A minibinder against prefoldin subunit beta

The binder covers a long, helical surface of prefoldin subunit beta from the DPANN group of archaea, where leucine, isoleucine and valine side chains lie among charged and polar ones. All structures and binding outcomes described here are computational predictions, not experimental measurements.

The target sequence, which may be one domain of the protein, is: MENISPEVVQEMQVLEQNLQNILMQKQAFSLELNEVINAMNEASKSEGDIYKIVGQVMLKSNKDSIVKELEEKKKIAEIRIVSMEKQEALLESKAKELREEGRKQLLDKKE

The starting minibinder, 92 residues long, is: MKNEKFFEEFIEQILEDIKEDIEIYKKKGGKYKEELDKLEELYRELKSLLKEFRESVKKSKNGDFKPSPKFNIRVLSVLAEYQELMKNLRNQ

Backbone model:
Amino acid sequence: MENISPEVVQEMQVLEQNLQNILMQKQAFSLELNEVINAMNEASKSEGDIYKIVGQVMLKSNKDSIVKELEEKKKIAEIRIVSMEKQEALLESKAKELREEGRKQLLDKKE
Amino acid sequence: MKNEKFFEEFIEQILEDIKEDIEIYKKKGGKYKEELDKLEELYRELKSLLKEFRESVKKSKNGDFKPSPKFNIRVLSVLAEYQELMKNLRNQ
Repeated sequence: MENISPEVVQEMQVLEQNLQNILMQKQAFSLELNEVINAMNEASKSEGDIYKIVGQVMLKSNKDSIVKELEEKKKIAEIRIVSMEKQEALLESKAKELREEGRKQLLDKKE
Repeated sequence: MKNEKFFEEFIEQILEDIKEDIEIYKKKGGKYKEELDKLEELYRELKSLLKEFRESVKKSKNGDFKPSPKFNIRVLSVLAEYQELMKNLRNQ
């Protein structure tokens, strides 16, 4: 197998970009998850009418519909966070492998 | 060392994520047709890469197959395109 140092460097650069994007998305879904949990708690405490804001308009809604929508959002966010943690772990393992391969290439070159 | 398991798991996880996003945005109606078309394209491309990987593993001697840097970059580039698309959708 031909060993091309510039391609390994490029692979690492693209890998790091992916890791940064995963971190950003994980943070976004974590914030959404917190907002959804807080909204579900407030809806469960409500004894009166529930309203939702659509753009600049406040519309009357019902508790069951809102809770169902929030539960779906919660499930999606939780699944995404788990998926992003798995992707992050796999890419970090690959990063370790690339760093070790680069070190080995330097050692082989001296021989 | 165990590149076969890493790549299969990694690609399969991304395929599941893309498939789920396709379902989510289909439910949101025709407003997202361009984004759905792009997600379908990325899904097909990644599935083709998975097939290419699996065929290479079958042809290799047991346990030592290591994908080239060029192959790895192709996979990571699809992921980057998918992440950028979803970042833009999430910011709406």

At the start, the binder's first helix runs along the target from Ile76 to Lys94, while its third helix follows the stretch from Glu7 to Glu32. Each step makes several changes to the current lead, initially this starting design, and is compared with it. Changes always refer to binder positions.

The first step, F10I/P67L/S68K, ranks much worse. Binder Phe10 rests against target Leu90 and Leu91, whereas the shorter isoleucine reaches only Leu90. Loop positions 67 and 68 make no lasting contact before or after, but nearby binder Lys70 loses its salt bridge to target Glu7. Either thinner hydrophobic packing or a disturbed loop could be responsible.

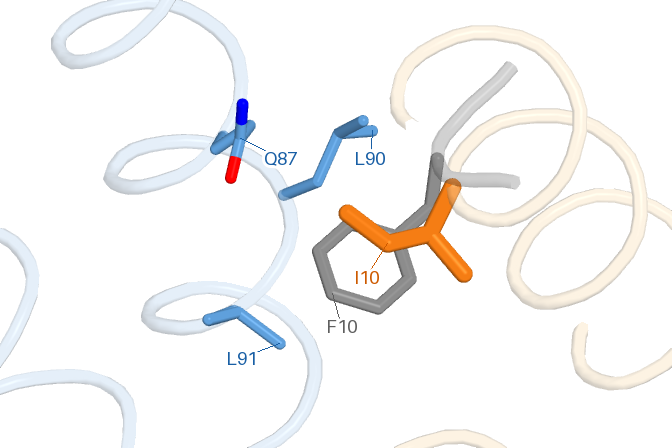
F10I beside target Gln87, Leu90 and Leu91, with the old side chain gray, the new one orange and target residues blue. These views use one predicted model apiece and draw its polar contacts as dashes; the text goes by what most predictions agree on, which may be fewer bonds.

With Q13L/D21A, the ranking is essentially unchanged. On the first helix, Leu13 trades a hydrogen bond to target Ser83 for packing against Lys86 and Gln87, and Ala21 gives up the salt bridge to target Arg80. Those polar contacts seem dispensable, or else are compensated. As with every tie here, the current lead stays.

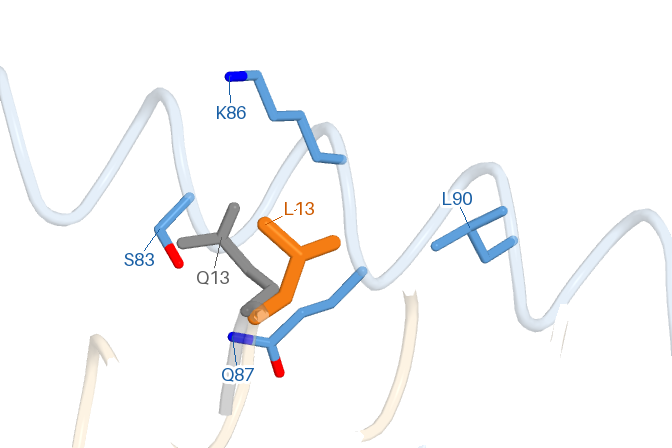
Q13L with target Ser83, Lys86, Gln87 and Leu90.

D21N/I24L/A80P has a negative predicted effect. Binder Asn21 keeps a neutral hydrogen bond to target Arg80, but Leu24 only grazes the target Ile76 that isoleucine packed against. Proline at position 80 may also distort the third helix, farther along which binder Arg90 loses its hold on target Ala28.

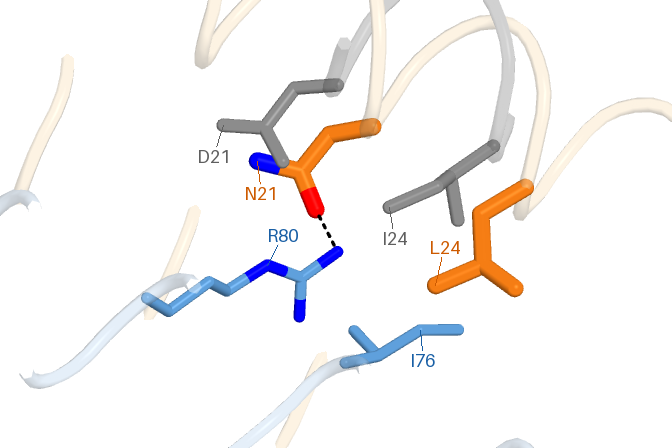
I24L and D21N near target Ile76 and Arg80.

E20V/A80S/Q83N ranks level with the current lead. Binder Val20 forfeits the salt bridge to target Arg80. On the third helix, Ser80 gains a hydrogen bond to target Asn18, and Asn83 forms a backbone hydrogen bond with target Gln25 in place of glutamine's bond to Asn21. The gains and losses may cancel.

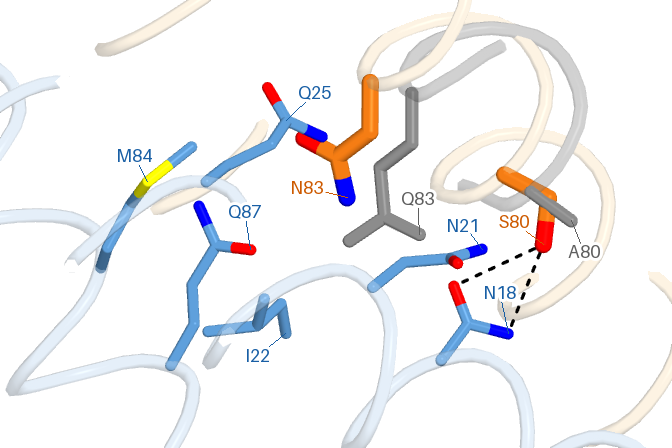
Q83N and A80S with target Asn18, Asn21 and Gln25.

For E9W/F10H/K70I, the modelled interface deteriorates sharply. No reliable binding arrangement emerges, so the new contacts are unknown. The changes put a polar ring where binder Phe10 covered target Leu90 and Leu91, add bulk beside it, and remove the charge that paired with target Glu7. Their separate costs cannot be read.

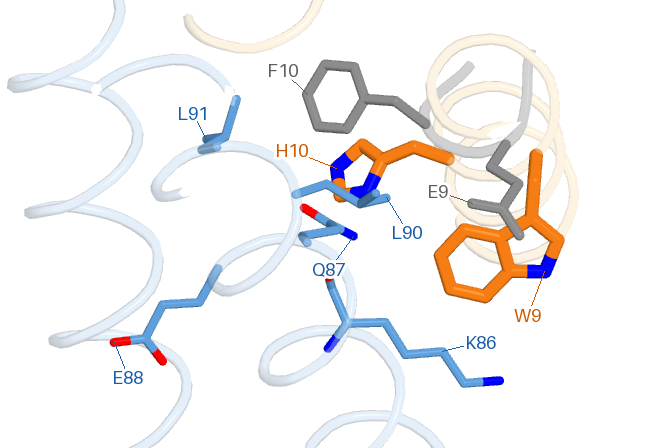
F10H and E9W laid onto the earlier design's pose, near target Gln87, Leu90 and Leu91.

F7M/F10T/K27I is predicted to diminish binding. Binder Thr10 touches target Gln87 and Leu90 but not Leu91, Met7 merely brushes Leu90, and Ile27 stays clear of the target. A small, partly polar side chain is probably a poor cover for the two leucines, although binder Ile24 also loses its packing on target Ile76.

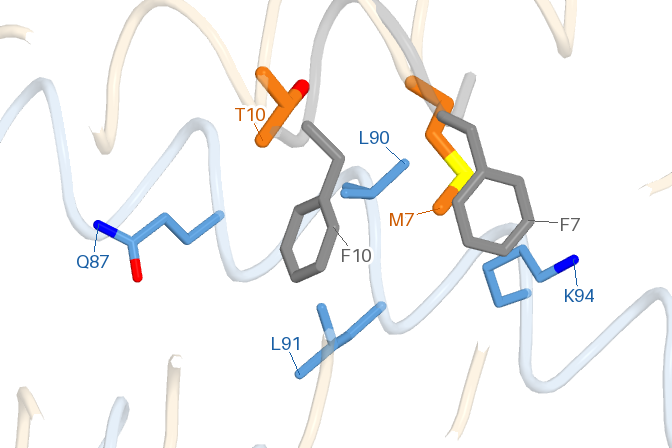
F10T and F7M beside target Gln87, Leu90, Leu91 and Lys94.

The predicted effect of L76K/M86H is strongly negative. Binder Leu76, on the third helix, normally packs against target Val14 and Leu15, with a backbone hydrogen bond to Asn18. The variant sits differently, with its Lys76 at target Pro6 and its His86 at target Leu107. The cost of burying a charge on that hydrophobic patch plausibly drives the move.

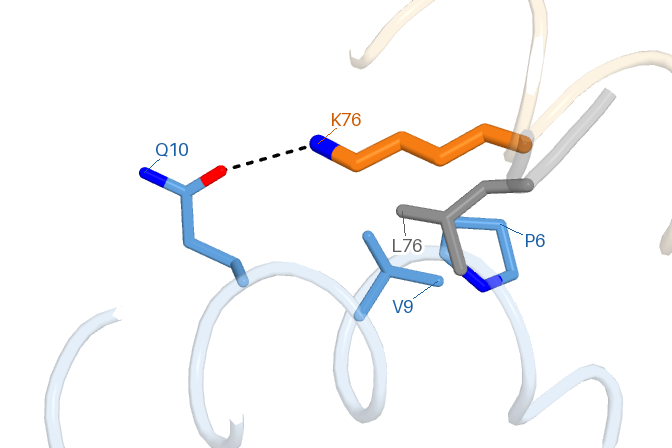
L76K with the old binder laid onto the new pose, near target Pro6, Val9 and Gln10.

M1F/K70G/L76R ranks far worse, and the model cannot place it with confidence. A positive charge again replaces the leucine facing target Val14 and Leu15. Glycine also removes the salt bridge from binder Lys70 to target Glu7, so arginine may not be the only cause. Binder position 1 has no lasting contact to lose.

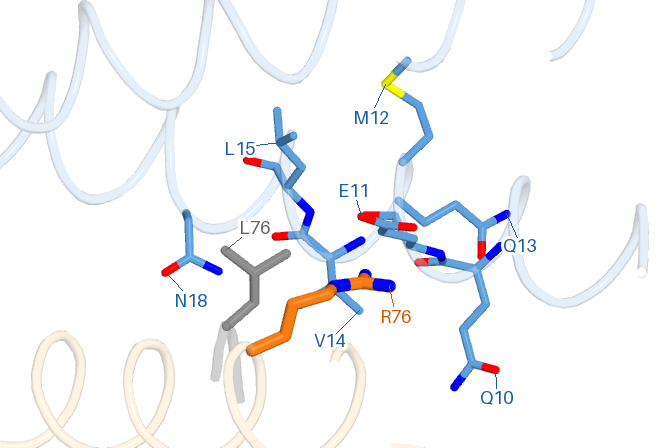
L76R laid onto the earlier design's pose, among target Glu11, Val14, Leu15 and Asn18.

Q13V/E20Q ranks better and becomes the current lead. Binder Val13 packs against target Gln87 instead of hydrogen bonding to Ser83, while Gln20 turns the salt bridge with target Arg80 into a hydrogen bond. A compact nonpolar group may suit the carbon portion of Gln87, though the contacts do not clearly explain the gain. It comes despite binder Lys70 parting from target Glu7, which suggests that pair is not essential.

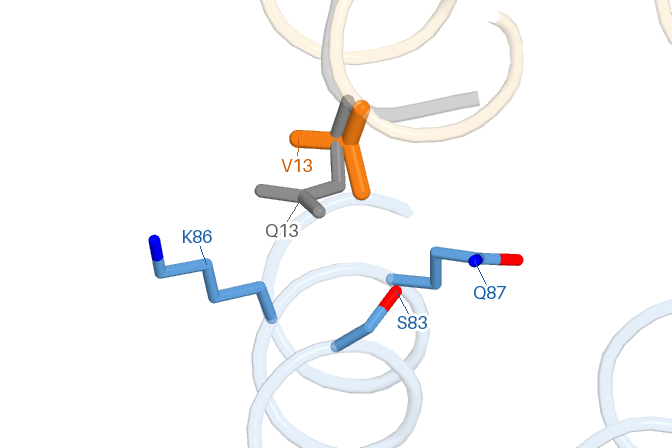
Q13V with target Ser83, Lys86 and Gln87.

With D17E/L76M, the modelled interface deteriorates greatly. Binder Glu17 preserves the hydrogen bonds to target Ser83 and Gln87. Met76 touches target Val14, Asn18 and Leu91, but loses Leu15 and the backbone bond to Asn18, and binder Gln20 lets go of target Arg80. Flexible, unbranched methionine may fill the patch less well than leucine.

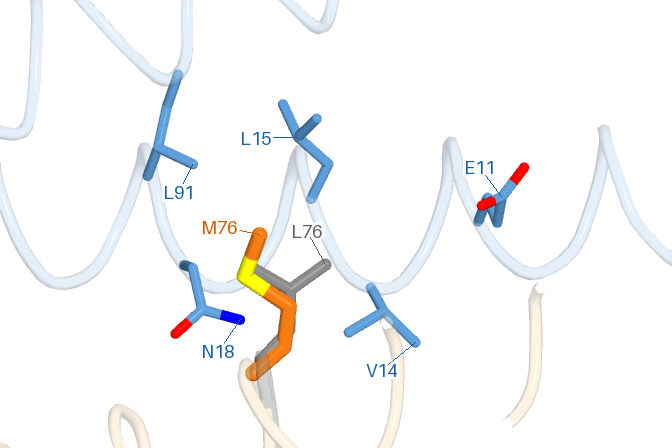
L76M among target Val14, Leu15, Asn18 and Leu91.

N72S/Q83N/M86G makes no appreciable difference to the ranking. On the third helix, Ser72 reproduces asparagine's hydrogen bond and packing with target Glu11, and Asn83 moves its hydrogen bond from target Asn21 to Gln25. Binder position 86 has no persistent partner either way. Shorter polar groups appear adequate at 72 and 83.

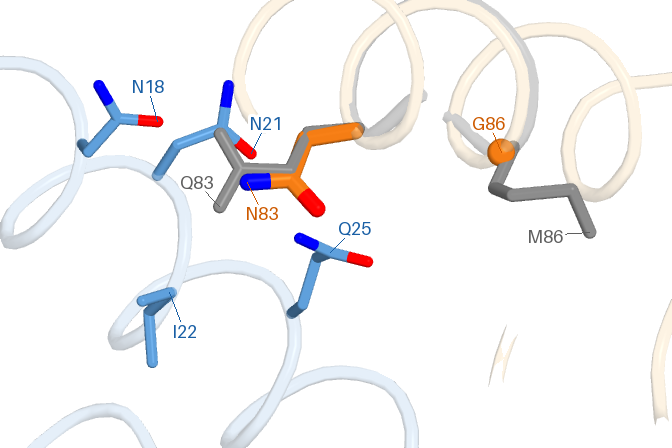
Q83N and M86G near target Asn18, Asn21 and Gln25.

F6P/Q83N/K87D is predicted to boost binding, and all three changes are carried forward. Binder Pro6 abandons phenylalanine's packing on target Leu90, Leu91 and Lys94, and the binder shifts. Its Asn83 now hydrogen bonds to target Arg80 and Gln87 as well as Gln25, its Asp87 packs on Gln25, and its Lys28 pairs with target Glu72. Since Q83N has also appeared in ties, the gain probably depends on the combination and the new seating.

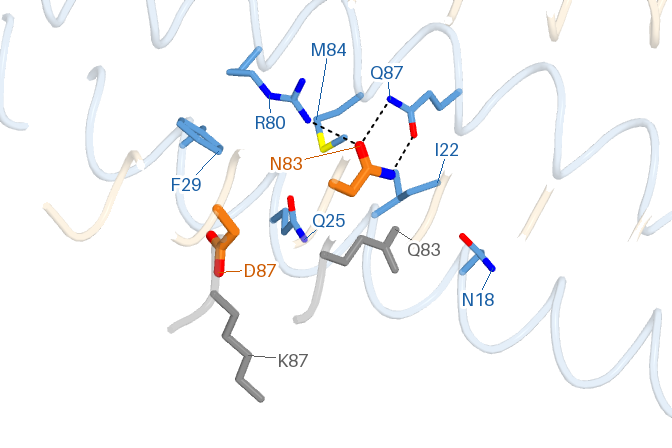
Q83N and K87D with target Gln25, Arg80, Met84 and Gln87.

The modelled interface improves with D17E/D21L/N91K, which takes over as the current lead. Binder Leu21 exchanges the salt bridge to target Arg80 for packing on Ile76 and Ile79. Binder Glu17 gives up a salt bridge to target Lys86, but keeps the Ser83 hydrogen bond and also lies against Ile79. Binder Tyr25 joins in at target Ile76, while Lys91 has no steady partner. Fuller burial of the two target isoleucines is the likely benefit, though no single change is isolated.

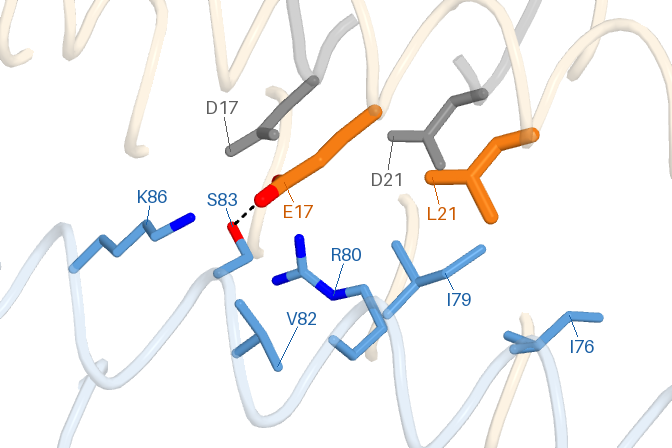
D17E and D21L beside target Ile76, Ile79, Arg80 and Ser83.

F10L/R44K/L79A leaves the ranking about where it was. Binder Leu10 retains target Gln87 but loses Lys86 and Leu90, perhaps offset by binder Glu9 settling on Leu90 and binder Phe7 on Lys94. Position 44, on the second helix, makes no steady contact, and position 79 is marginal. In this setting the aromatic ring at position 10 seems replaceable.

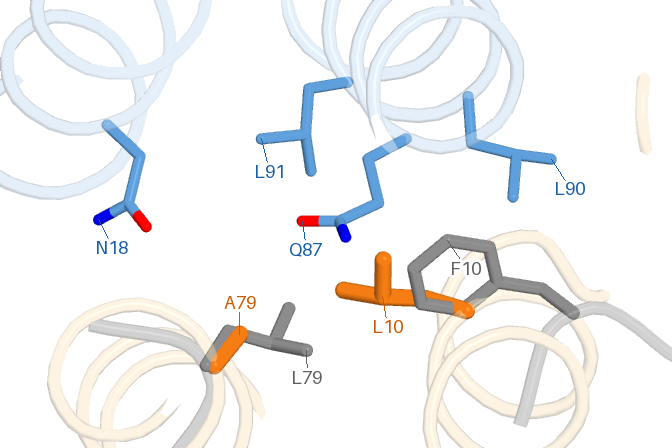
F10L and L79A with the old binder laid onto the new pose, near target Asn18, Gln87, Leu90 and Leu91.

The predicted effect of Y25F/K28E/Y82K is neutral. Binder Phe25 packs on target Ile76 as tyrosine did, so the hydroxyl looks unnecessary. Binder Glu28 faces a like charge at target Glu72 but finds a new partner in target Lys68. Binder Lys82 replaces tyrosine's hydrogen bond and packing on target Arg80 with a repulsive pairing, possibly balanced by a new salt bridge from binder Glu17 to that arginine.

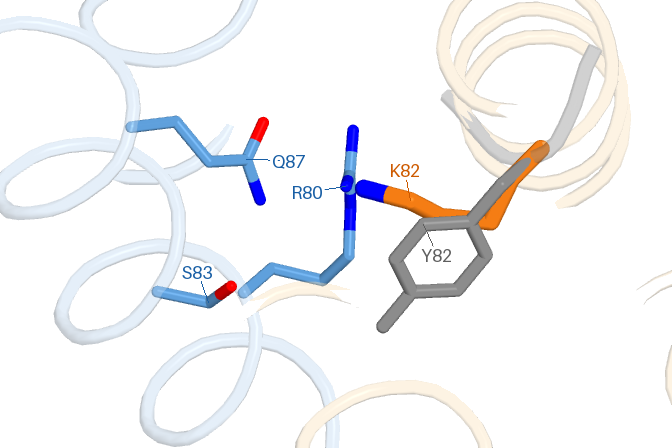
Y82K with target Arg80, Ser83 and Gln87.

E17D/L21F/D87A ranks worse. Binder Asp17 keeps the hydrogen bond to target Ser83 but no longer packs on it, and Ala87 still touches target Gln25. Binder Phe21 covers target Ile76 and Ile79 and extends to Arg80, from which binder Tyr82 loses its packing. The ring may crowd this site, but the contacts alone do not settle the cause.

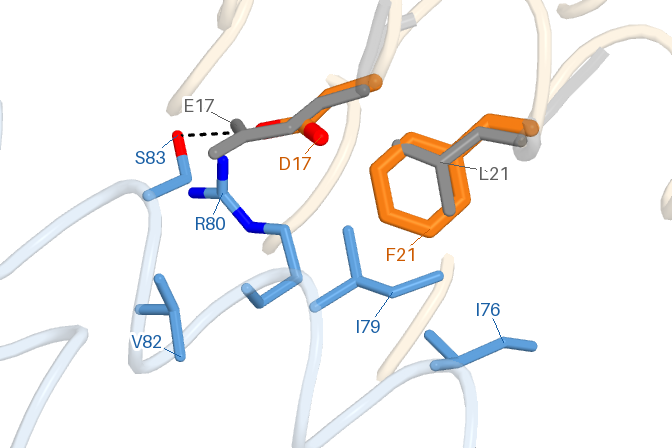
L21F and E17D near target Ile76, Ile79, Arg80 and Ser83.

I24V/L76M is predicted to weaken binding. Binder Val24 keeps isoleucine's contacts with target Lys75 and Ile76. Met76, however, leaves target Val14, Leu15 and Leu91 and only skims Asn18 as the binder shifts. This second setback with methionine points to a need for leucine's shape as well as its hydrophobicity.

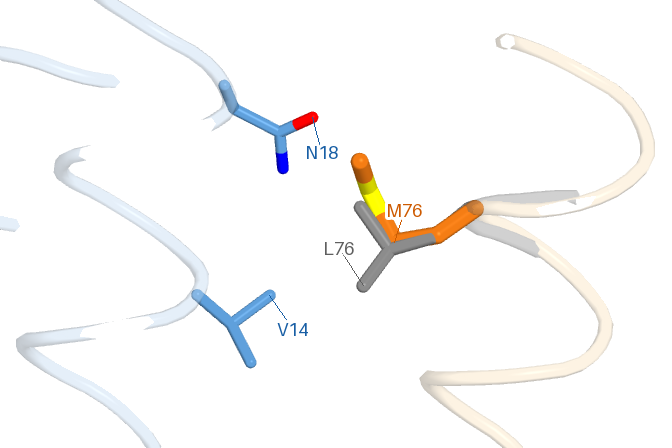
L76M with the old binder laid onto the new pose, beside target Val14 and Asn18.

K28M/N72S ranks on a par with the current lead. Binder Met28 replaces the salt bridge to target Glu72 with packing on Glu72 and Lys73, and binder Ser72 again maintains the contacts with target Glu11. Position 28 appears to accept either charge pairing or nonpolar contact.

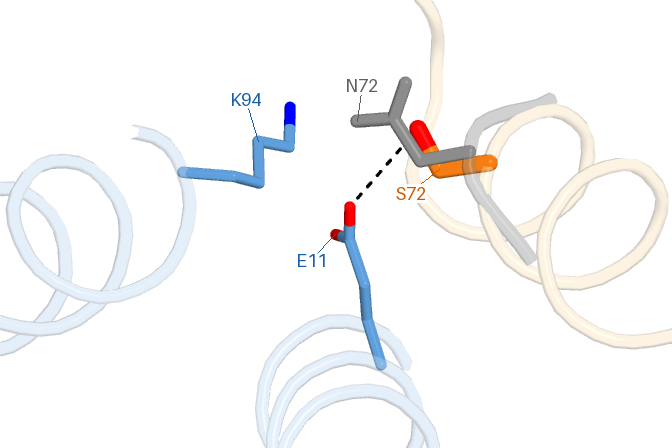
N72S with target Glu11 and Lys94.

I24V/K27R has no clear predicted effect. Binder Val24 still packs on target Lys75 and Ile76, while Arg27 brings a like charge close to Lys75 without evident cost. This tolerance of valine suggests that methionine is the liability in I24V/L76M.

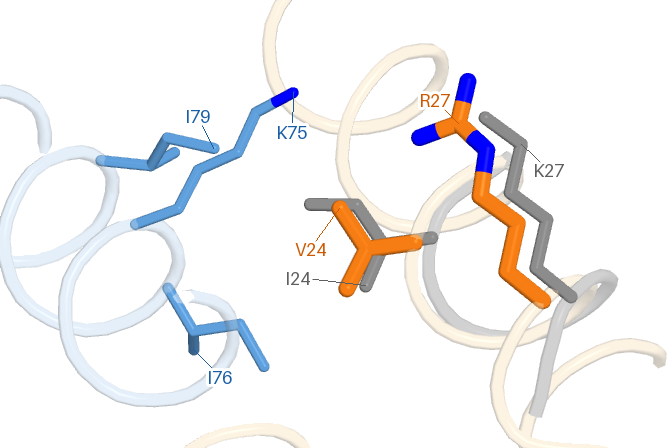
I24V and K27R near target Lys75, Ile76 and Ile79.

The best design overall is the lead that accumulates Q13V/E20Q, F6P/Q83N/K87D and D17E/D21L/N91K. It ranks far better than the start, and its interface is predicted with confidence.

Its sequence is: MKNEKPFEEFIEVILEEIKQLIEIYKKKGGKYKEELDKLEELYRELKSLLKEFRESVKKSKNGDFKPSPKFNIRVLSVLAEYNELMDNLRKQ

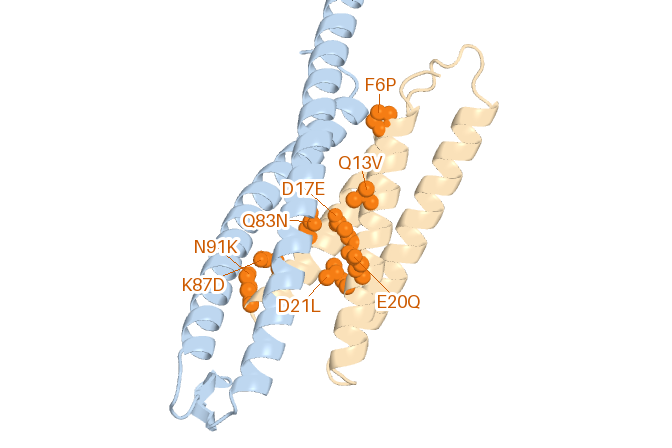
The final complex, with the target pale blue, the binder pale orange and side chains that differ from the start as orange spheres.

The predictions favor a binder that covers this target's hydrophobic patches with well-fitted side chains. The clearest preference is for leucine at binder position 76, against target Val14, Leu15 and Leu91. Target Ile76 and Ile79 are best served by leucine at binder position 21, supported by isoleucine or valine at 24 and an aromatic ring at 25. Binder position 10, near target Gln87 and Leu90, favors phenylalanine, with leucine tolerated in the final setting, and valine suits position 13.

Around these patches, the favored design uses binder Glu17 to hydrogen bond to target Ser83, binder Asn83 to reach target Arg80 and Gln87, and a small polar residue at position 72 for target Glu11. Individual salt bridges appear more negotiable. The predictions argue against lysine, arginine or methionine at binder position 76 and, less firmly because other changes came with them, against isoleucine, histidine or threonine at 10, phenylalanine at 21 and proline at 80.